A lone tyrosine stands out from a helix at this site, amid glutamines, glutamates and aliphatic side chains. The target is a RelE/ParE family toxin of a type II toxin-antitoxin system from Gammaproteobacteria, and the binder is an antibody Fv.

Target: MFENVRIRPEAELDLQDAYSYFEQCRIGLGADFMECVQIALAKISSDYQHYPLVYKSIRRILVRRFPYAVFFKKVNDIIIVFAVLHCARKTMTWRART

Starting design: VH: EVQLVESGGGLVQPKGSLKLSCAASGFKFHVYWMNWVRQAPGKGLEWVARISNQLLSYVTYYADSVKDRFTISRDDSQSMLYLQMNNLKTEDTAMYYCVRGLFDYWGQGTSVTVSS VL: DIQMTQSPASLSASVGETVTITCRASGNIRSYLAWFQQKQGKSPQLLVYNAANLVDGVPSRFSGSGSGTQYSLKINSLQPEDFGSYYCQHNYGHTATFGGGTKLEIK

A model of the two together, with the target as the first chain:
């Protein structure tokens, strides 16, 4: 876990759901997804400003190989991840968590 | 290539404690959820506990039959899974299996007998 | 919690016959359903996941089907090595539950 990144309970549930979904699609695919999320978290941990604002203080990074996005914001010295959602999900789903 | 090797089973008296271990190799242990499953002699399979990975803060889940008595844990640096069993009862007598993720790989099991 | 009702509890059949084992969930498990084979004295082995996906190396005479709350495992043209115990299992949500098992014996 990156020391400056915190994953909120709602985003943890998003990750649980995605992991289960991809493992049911093909054994090992959920593990691949989790690795790609870890890479995304490493990138925002080191260079969060590179990723564009998509609503107010909220930024987004795409998960490589998967049609998923990580939604986060910087609060003081901590990056808060509050959603990990399929790119086709409605905007209001993650906005309601802020 | 995937290997799961359980150890630590044995004979223990009721109300005793025992810690099971599972050594994992041949896969990226740290990204997989892990489970314990047990089977009493001549009986069916019973899921016991599961632990997530670091991204999910190592959240744990337990069957009602073992809740508050058993603790699942892991050490990703050593690729080890553990089951601490406290306040053991005769109905905990079973073969205990270390099981990967979606239950695709099972160890050979380690036998626990709880008897006076 | 979702309960799994597996039937029959035991089944006798001859080599070459076709058998079907069924599993009913007390709630919708979204096809997060697996089938396992366990031979006497051995660890269980995964045969089918996601209701119908065969694990690599499992003979094509095995097939899984179903959705929602009703699932089946079909074994065509039984072979001597297919005798043993079979379990269904849901892995939907936070926990997992096995069915009661089916002992498949040679007639």
């Amino acid at each position: 876990m990156f020391e400056n990144v915190r994953i909120r309970p709602e985003a943890e549930l998003d990750l649980q759901d995605a992991y289960s979904y991809f493992e049911q699609c093909r054994i090992g695919l959920g593990a691949d997804f989790m690795e790609c999320v870890q890479i995304a978290l490493a990138k925002i941990s080191s260079d969060y400003q590179h990723y564009p604002l998509v609503y107010k203080s909220i930024r987004r990074i795409l998960v490589r190989r998967f049609p998923y996005a990580v939604f986060f914001k910087k609060v003081n010295d901590i990056i808060i991840v509050f959603a990990v959602l399929h790119c086709a999900r409605k905007t209001m789903t993650w906005r309601a968590r802020t | 290539e995937v290997q799961l090797v359980e150890s630590g089973g044995g004979l223990v008296q009721p109300k005793g404690s025992l810690k099971l271990s599972c050594a994992a190799s041949g896969f990226k242990f740290h990204v997989y959820w892990m489970n314990w499953v047990r089977q009493a002699p001549g009986k069916g399979l019973e899921w016991v506990a599961r632990i997530s990975n670091q991204l999910l803060s190592y959240v744990t889940y337990y069957a009602d039959s073992v809740k508050d008595r058993f603790t699942i844990s892991r050490d990703d640096s050593q690729s080890m899974l553990y089951l601490q069993m406290n306040n053991l009862k005769t109905e905990d007598t079973a073969m205990y299996y270390c099981v990967r993720g979606l239950f695709d790989y099972w160890g050979q099991g380690t036998s626990v007998t709880v008897s006076s | 919690d979702i309960q799994m009702t597996q039937s029959p509890a035991s089944l006798s059949a001859s080599v070459g016959e076709t058998v079907t084992i069924t599993c009913r969930a007390s709630g919708n498990i979204r096809s997060y359903l697996a089938w396992f084979q366990q031979k006497q004295g051995k660890s269980p082995q995964l045969l089918v996941y996601n209701a119908a996906n065969l694990v690599d190396g499992v003979p094509s005479r095995f097939s899984g089907s179903g959705s929602g709350t009703q699932y089946s495992l079909k074994i065509n043209s039984l072979q001597p090595e297919d005798f043993g115990s079979y379990y269904c299992q849901h892995n939907y949500g936070h926990t997992a539950t096995f069915g009661g098992g089916t002992k498949l014996e040679i007639k």

All structures and effects come from comparing computer predictions, not from measurement. H: and L: mark the binder's heavy and light chains, each numbered sequentially; unprefixed residues are the target's. Each variant is built on the incumbent, the best design so far.

## Variant 1

Q: With W to N at position H:33, which way does binding move?

A: Neither way, by prediction. Tryptophan lies against Q16 and Y19, while asparagine keeps only Y19. New hydrogen bonds from H:H30 and H:Q54 to Q38 may offset the losses. The starting design stays.

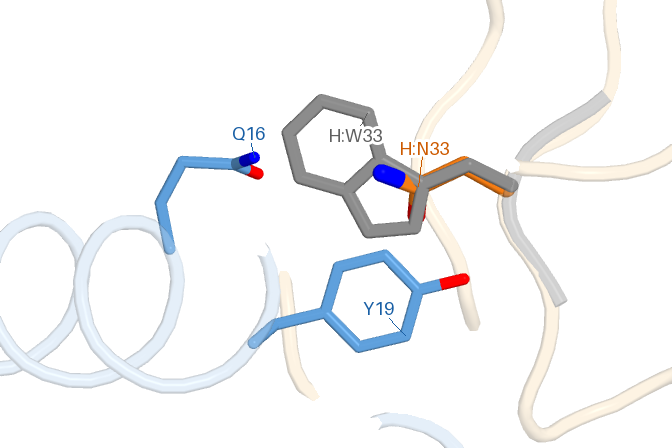
W to N at H:33 near Q16 and Y19, with the old side chain gray, the new orange and target residues blue. Dashes in these pictures mark polar contacts in a single prediction; the text goes by what most predictions agree on, which may be fewer bonds.

## Variant 2

Q: Where do R to Q at H:100 and Y to D at L:32 land relative to the incumbent?

A: Far below it in predicted binding, with no reliable placement on the target. Arginine only grazed I27, whereas tyrosine rested against Q24. Losing that ring may matter, but the replacements are not separated.

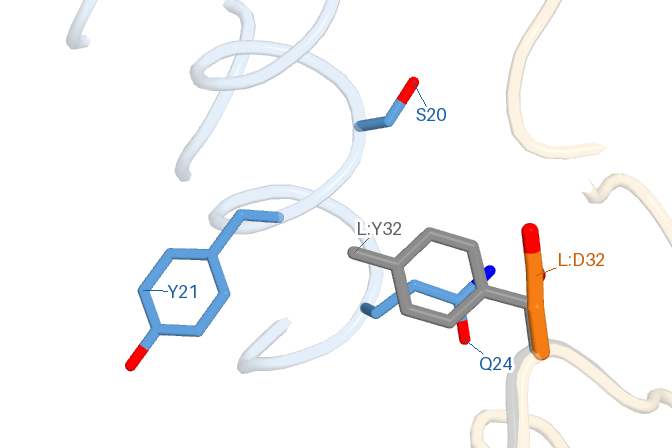
Y to D at L:32, overlaid on the earlier pose, near S20, Y21 and Q24.

## Variant 3

Q: How does N to K at L:53 rate?

A: Beneficial, the prediction says, and it becomes the incumbent. Asparagine hydrogen-bonds to the Q24 backbone; lysine also reaches that of C25. Its long, positive side chain plausibly suits the carbonyls exposed where the helix ends.

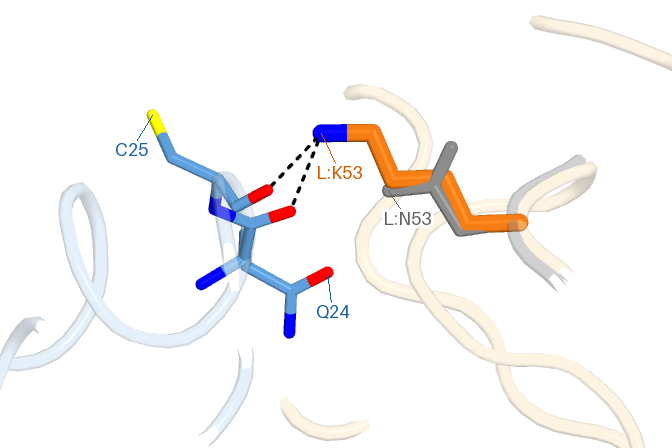
N to K at L:53 near Q24 and C25.

## Variant 4

Q: Do S to T at H:57, L to F at H:102 and Y to W at L:49 improve binding, or are they a liability?

A: A predicted liability, so they are dropped. Threonine, like serine, only brushes E12. Phenylalanine keeps E23 but loses Q24. Tryptophan hydrogen-bonds to the E23 and Q24 backbone but gives up R26, and H:Y61 loses its bond to Q16. The added bulk may fit poorly.

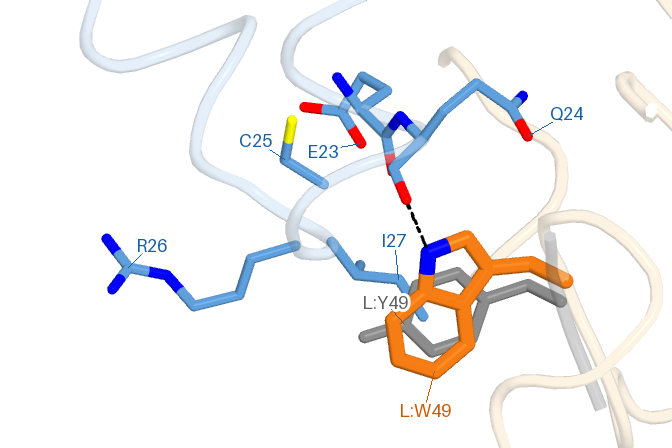
Y to W at L:49 beside E23 through I27.

## Variant 5

Q: What are H to S at H:30, V to A at H:31 and Q to L at H:54 likely to do?

A: Diminish predicted binding, leaving the incumbent in place. Serine loses histidine's faint touch on Q38, alanine keeps target A31 but loses E35, and leucine meets M1 as glutamine did. The interface seems to shrink without compensation.

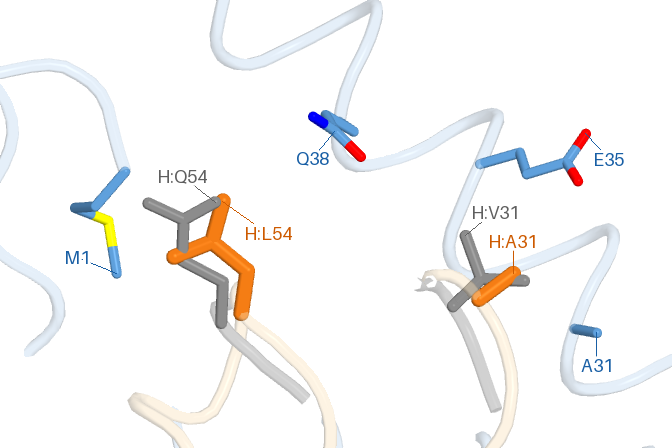
V to A at H:31 and Q to L at H:54 near M1, A31, E35 and Q38.

## Variant 6

Q: Which way does H to S at H:30 move binding on its own?

A: No real change is predicted, and it is not kept. The lost Q38 contact was marginal, so the previous decline probably involves the other replacements or their combination.

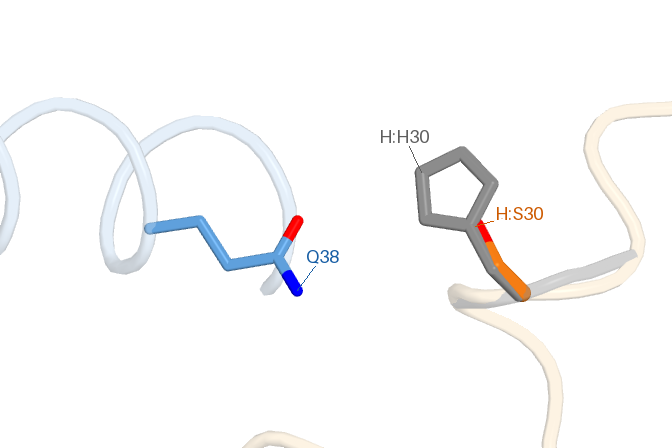
H to S at H:30 near Q38.

## Variant 7

Q: Where do S to K at H:52 and L to G at H:102 land?

A: Above the incumbent in predicted binding, and both carry forward. Serine had no lasting contact; lysine hydrogen-bonds to Q16, while H:Y61 and H:H94's light-chain counterpart is unaffected in sequence but the Q16 bonds from H:Y61 and L:H94 disappear. Glycine gives up leucine's packing against E23 and Q24, only skimming E23 and I27. Either the new donor or the freed space could be responsible.

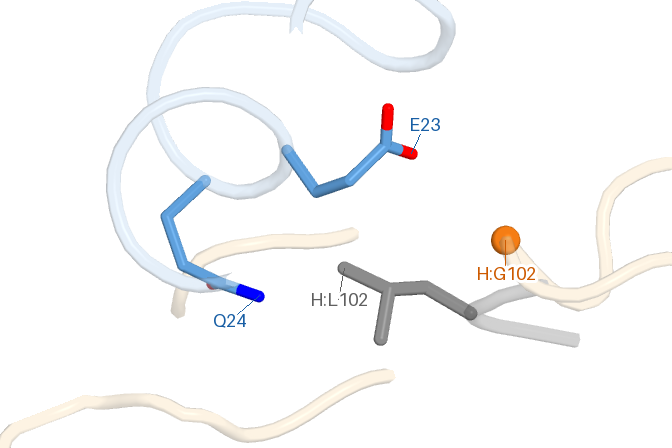
L to G at H:102 near E23 and Q24.

## Variant 8

Q: How do H to S at H:30, V to A at H:31 and W to H at H:33 rate?

A: Beneficial by prediction, giving a new incumbent. Serine now hydrogen-bonds to Q38 through both backbone and side chain. Alanine retains E35 but not target A31, and histidine retains Y19 but not Q16. H:Q54 also bonds to Q38, though H:K28 loses its salt bridge to E35. Smaller residues may let this loop settle closer.

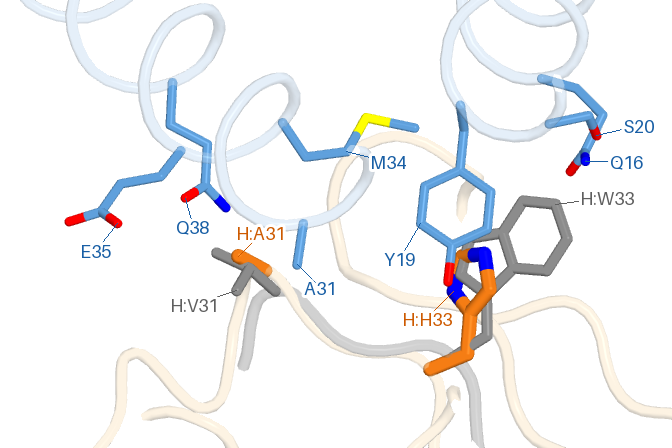
V to A at H:31 and W to H at H:33 near Q16, Y19, A31 and E35.

## Variant 9

Q: Are A to R at H:31 and L to S at H:56 an improvement or a liability?

A: A large predicted liability, with no dependable pose. Alanine sat against E35, and leucine against E12, Q16 and M34. Arginine may crowd the helix despite its complementary charge, or serine may leave M34 uncovered.

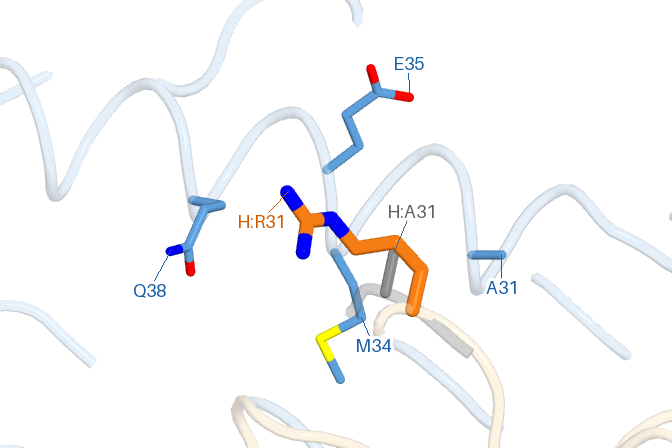
A to R at H:31 near A31, M34, E35 and Q38.

## Variant 10

Q: What are Y to W at H:32 and H to K at H:33 likely to do?

A: Little to predicted binding, so the incumbent holds. Tryptophan extends tyrosine's contact with target A31 to I27 and G28, and lysine still meets Y19. Elsewhere H:Q54 trades Q38 for the M1 backbone and H:L56 loses E12, perhaps cancelling any gain.

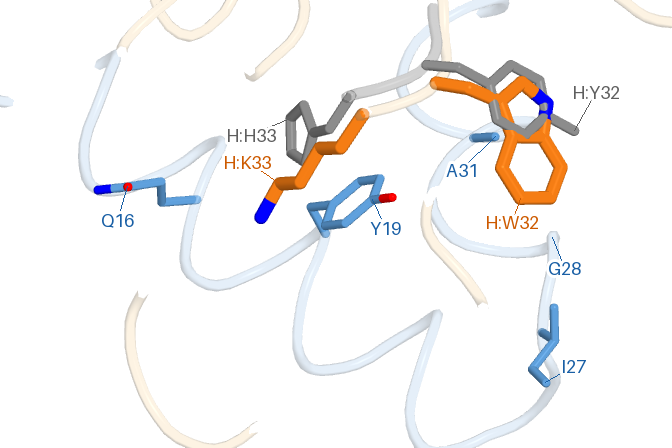
Y to W at H:32 and H to K at H:33 near Y19, I27, G28 and A31.

## Variant 11

Q: With L to G at H:55, which way does binding move?

A: Sharply downward in the prediction. Leucine nestles among M1, M34, V37 and Q38; glycine scarcely reaches this patch, and neighboring H:L56 loses M34. This largely nonpolar surface apparently needs a side chain to cover it.

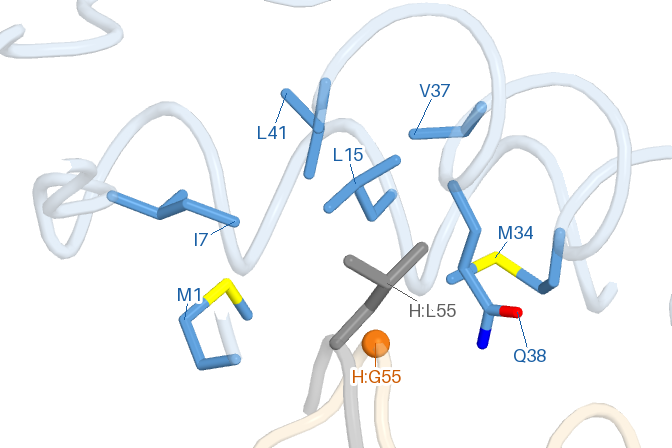
L to G at H:55 near M1, M34, V37 and Q38.

## Variant 12

Q: Where do K to T at H:28 and Q to L at H:54 land?

A: Above the incumbent, as modelled, and both are adopted. Threonine adds a hydrogen bond to E35, which lysine by now merely leaned on. Leucine keeps M1 and exchanges a hydrogen bond to Q38 for packing. The same leucine appeared in unfavorable variant 5, so its partners or surroundings seem to matter.

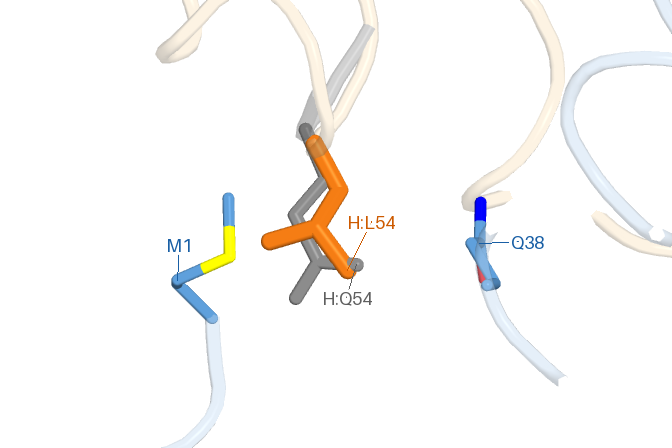
Q to L at H:54 near M1 and Q38.

## Variant 13

Q: How does Y to F at L:49 rate?

A: Most likely neutral for predicted binding, so tyrosine stays. Both rings rest against R26 and I27, suggesting that the hydroxyl contributes little.

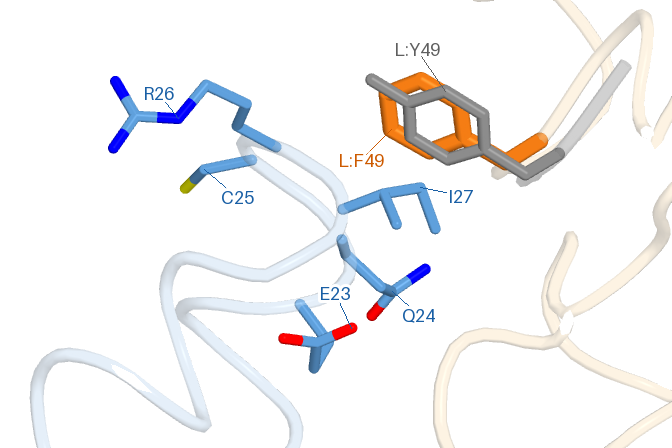
Y to F at L:49 beside E23 through I27.

## Variant 14

Q: Do L to K at H:56 and Y to N at L:49 help binding or hinder it?

A: They are predicted to hinder it severely, leaving the pose uncertain. Leucine covered Q16 and M34, and tyrosine covered R26 and I27. Either a charge beside M34 or the missing ring could be the cause.

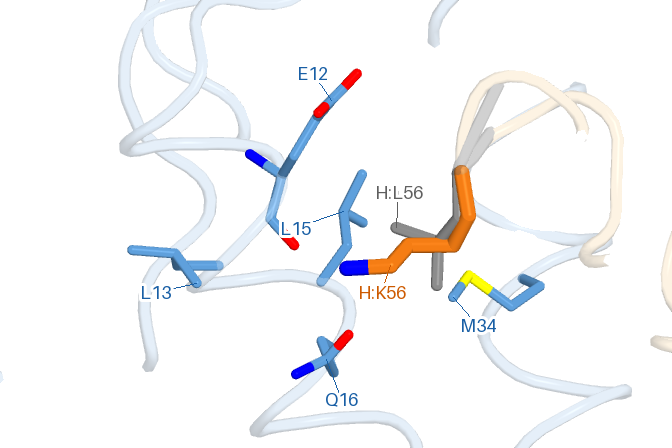
L to K at H:56, overlaid on the earlier pose, near E12, L15, Q16 and M34.

## Variant 15

Q: What is L to W at H:55 likely to do?

A: Greatly diminish predicted binding. Tryptophan hydrogen-bonds to Q38 and reaches M1, F2, I7 and L41, but abandons leucine's hold on L15, M34 and V37. Together with the glycine result, this suggests that fit matters more than size.

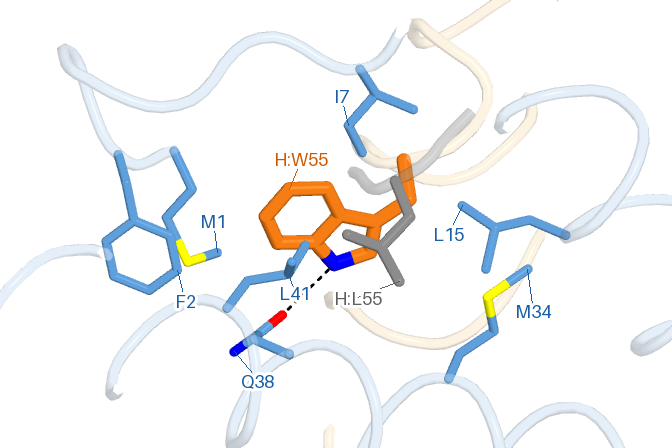
L to W at H:55 near M1, F2, I7, L15, M34, Q38 and L41.

## Variant 16

Q: With T to K at H:28, S to H at H:30 and A to V at H:31, which way does binding move?

A: Downward, by prediction, so these starting residues are not restored. Lysine replaces threonine's hydrogen bond with a salt bridge to E35, and valine touches the same residues as alanine. Histidine forfeits serine's bonds to Q38, a plausible but unisolated cause.

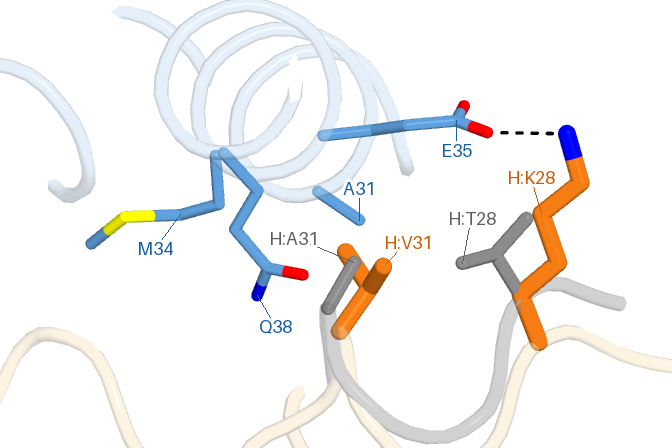
T to K at H:28 and A to V at H:31 near A31, E35 and Q38.

## Variant 17

Q: Where do N to I at H:53 and L to H at H:56 land?

A: Far below the incumbent in predicted binding. Isoleucine presses on M34, which asparagine only grazed. Histidine keeps Q16 and M34, adding L15 and a hydrogen bond to the E12 backbone. These contacts do not explain the fall.

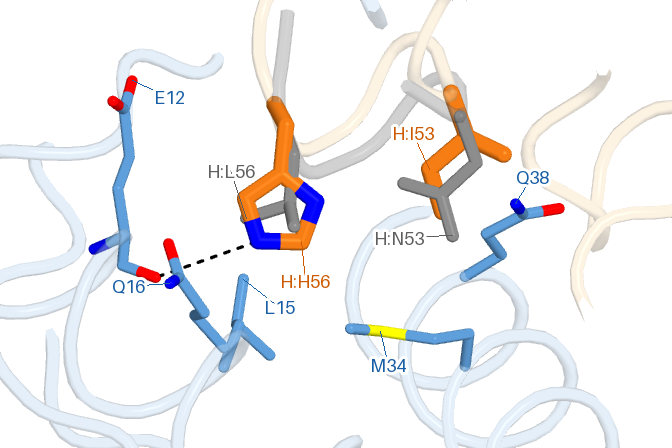
N to I at H:53 and L to H at H:56 near E12, L15, Q16 and M34.

## What the target wants

Variant 12 is the best overall, predicted to bind far better than the start. It carries H:T28, H:S30, H:A31, H:H33, H:K52, H:L54, H:G102 and L:K53.

Final design: VH: EVQLVESGGGLVQPKGSLKLSCAASGFTFSAYHMNWVRQAPGKGLEWVARIKNLLLSYVTYYADSVKDRFTISRDDSQSMLYLQMNNLKTEDTAMYYCVRGGFDYWGQGTSVTVSS VL: DIQMTQSPASLSASVGETVTITCRASGNIRSYLAWFQQKQGKSPQLLVYNAAKLVDGVPSRFSGSGSGTQYSLKINSLQPEDFGSYYCQHNYGHTATFGGGTKLEIK

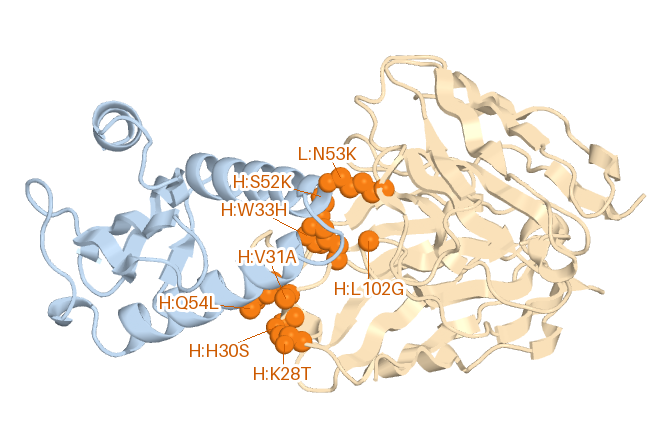
The final complex, with the target pale blue, the binder pale orange and side chains that differ from the start as orange spheres.

The predictions favor leucine at H:55, fitted against L15, M34, V37 and Q38. They also favor leucine at H:56 over Q16 and M34, although it was only ever replaced alongside another residue. Along the helix bearing E35 and Q38, they favor small hydroxyl side chains at H:28 and H:30 with alanine at H:31, judged as a group.

Near the end of the other helix, lysine at L:53 suits the Q24 and C25 backbone, and a tyrosine or phenylalanine ring at L:49 covers R26 and I27. Tyrosine at L:32 seems worth keeping against Q24, while Y19 tolerates varied partners at H:33.

The changes to avoid, on these predictions, are emptying or overfilling H:55 and, less certainly, putting polar residues at H:56, replacing the light-chain rings with small polar groups, or adding bulk at H:31 and H:102.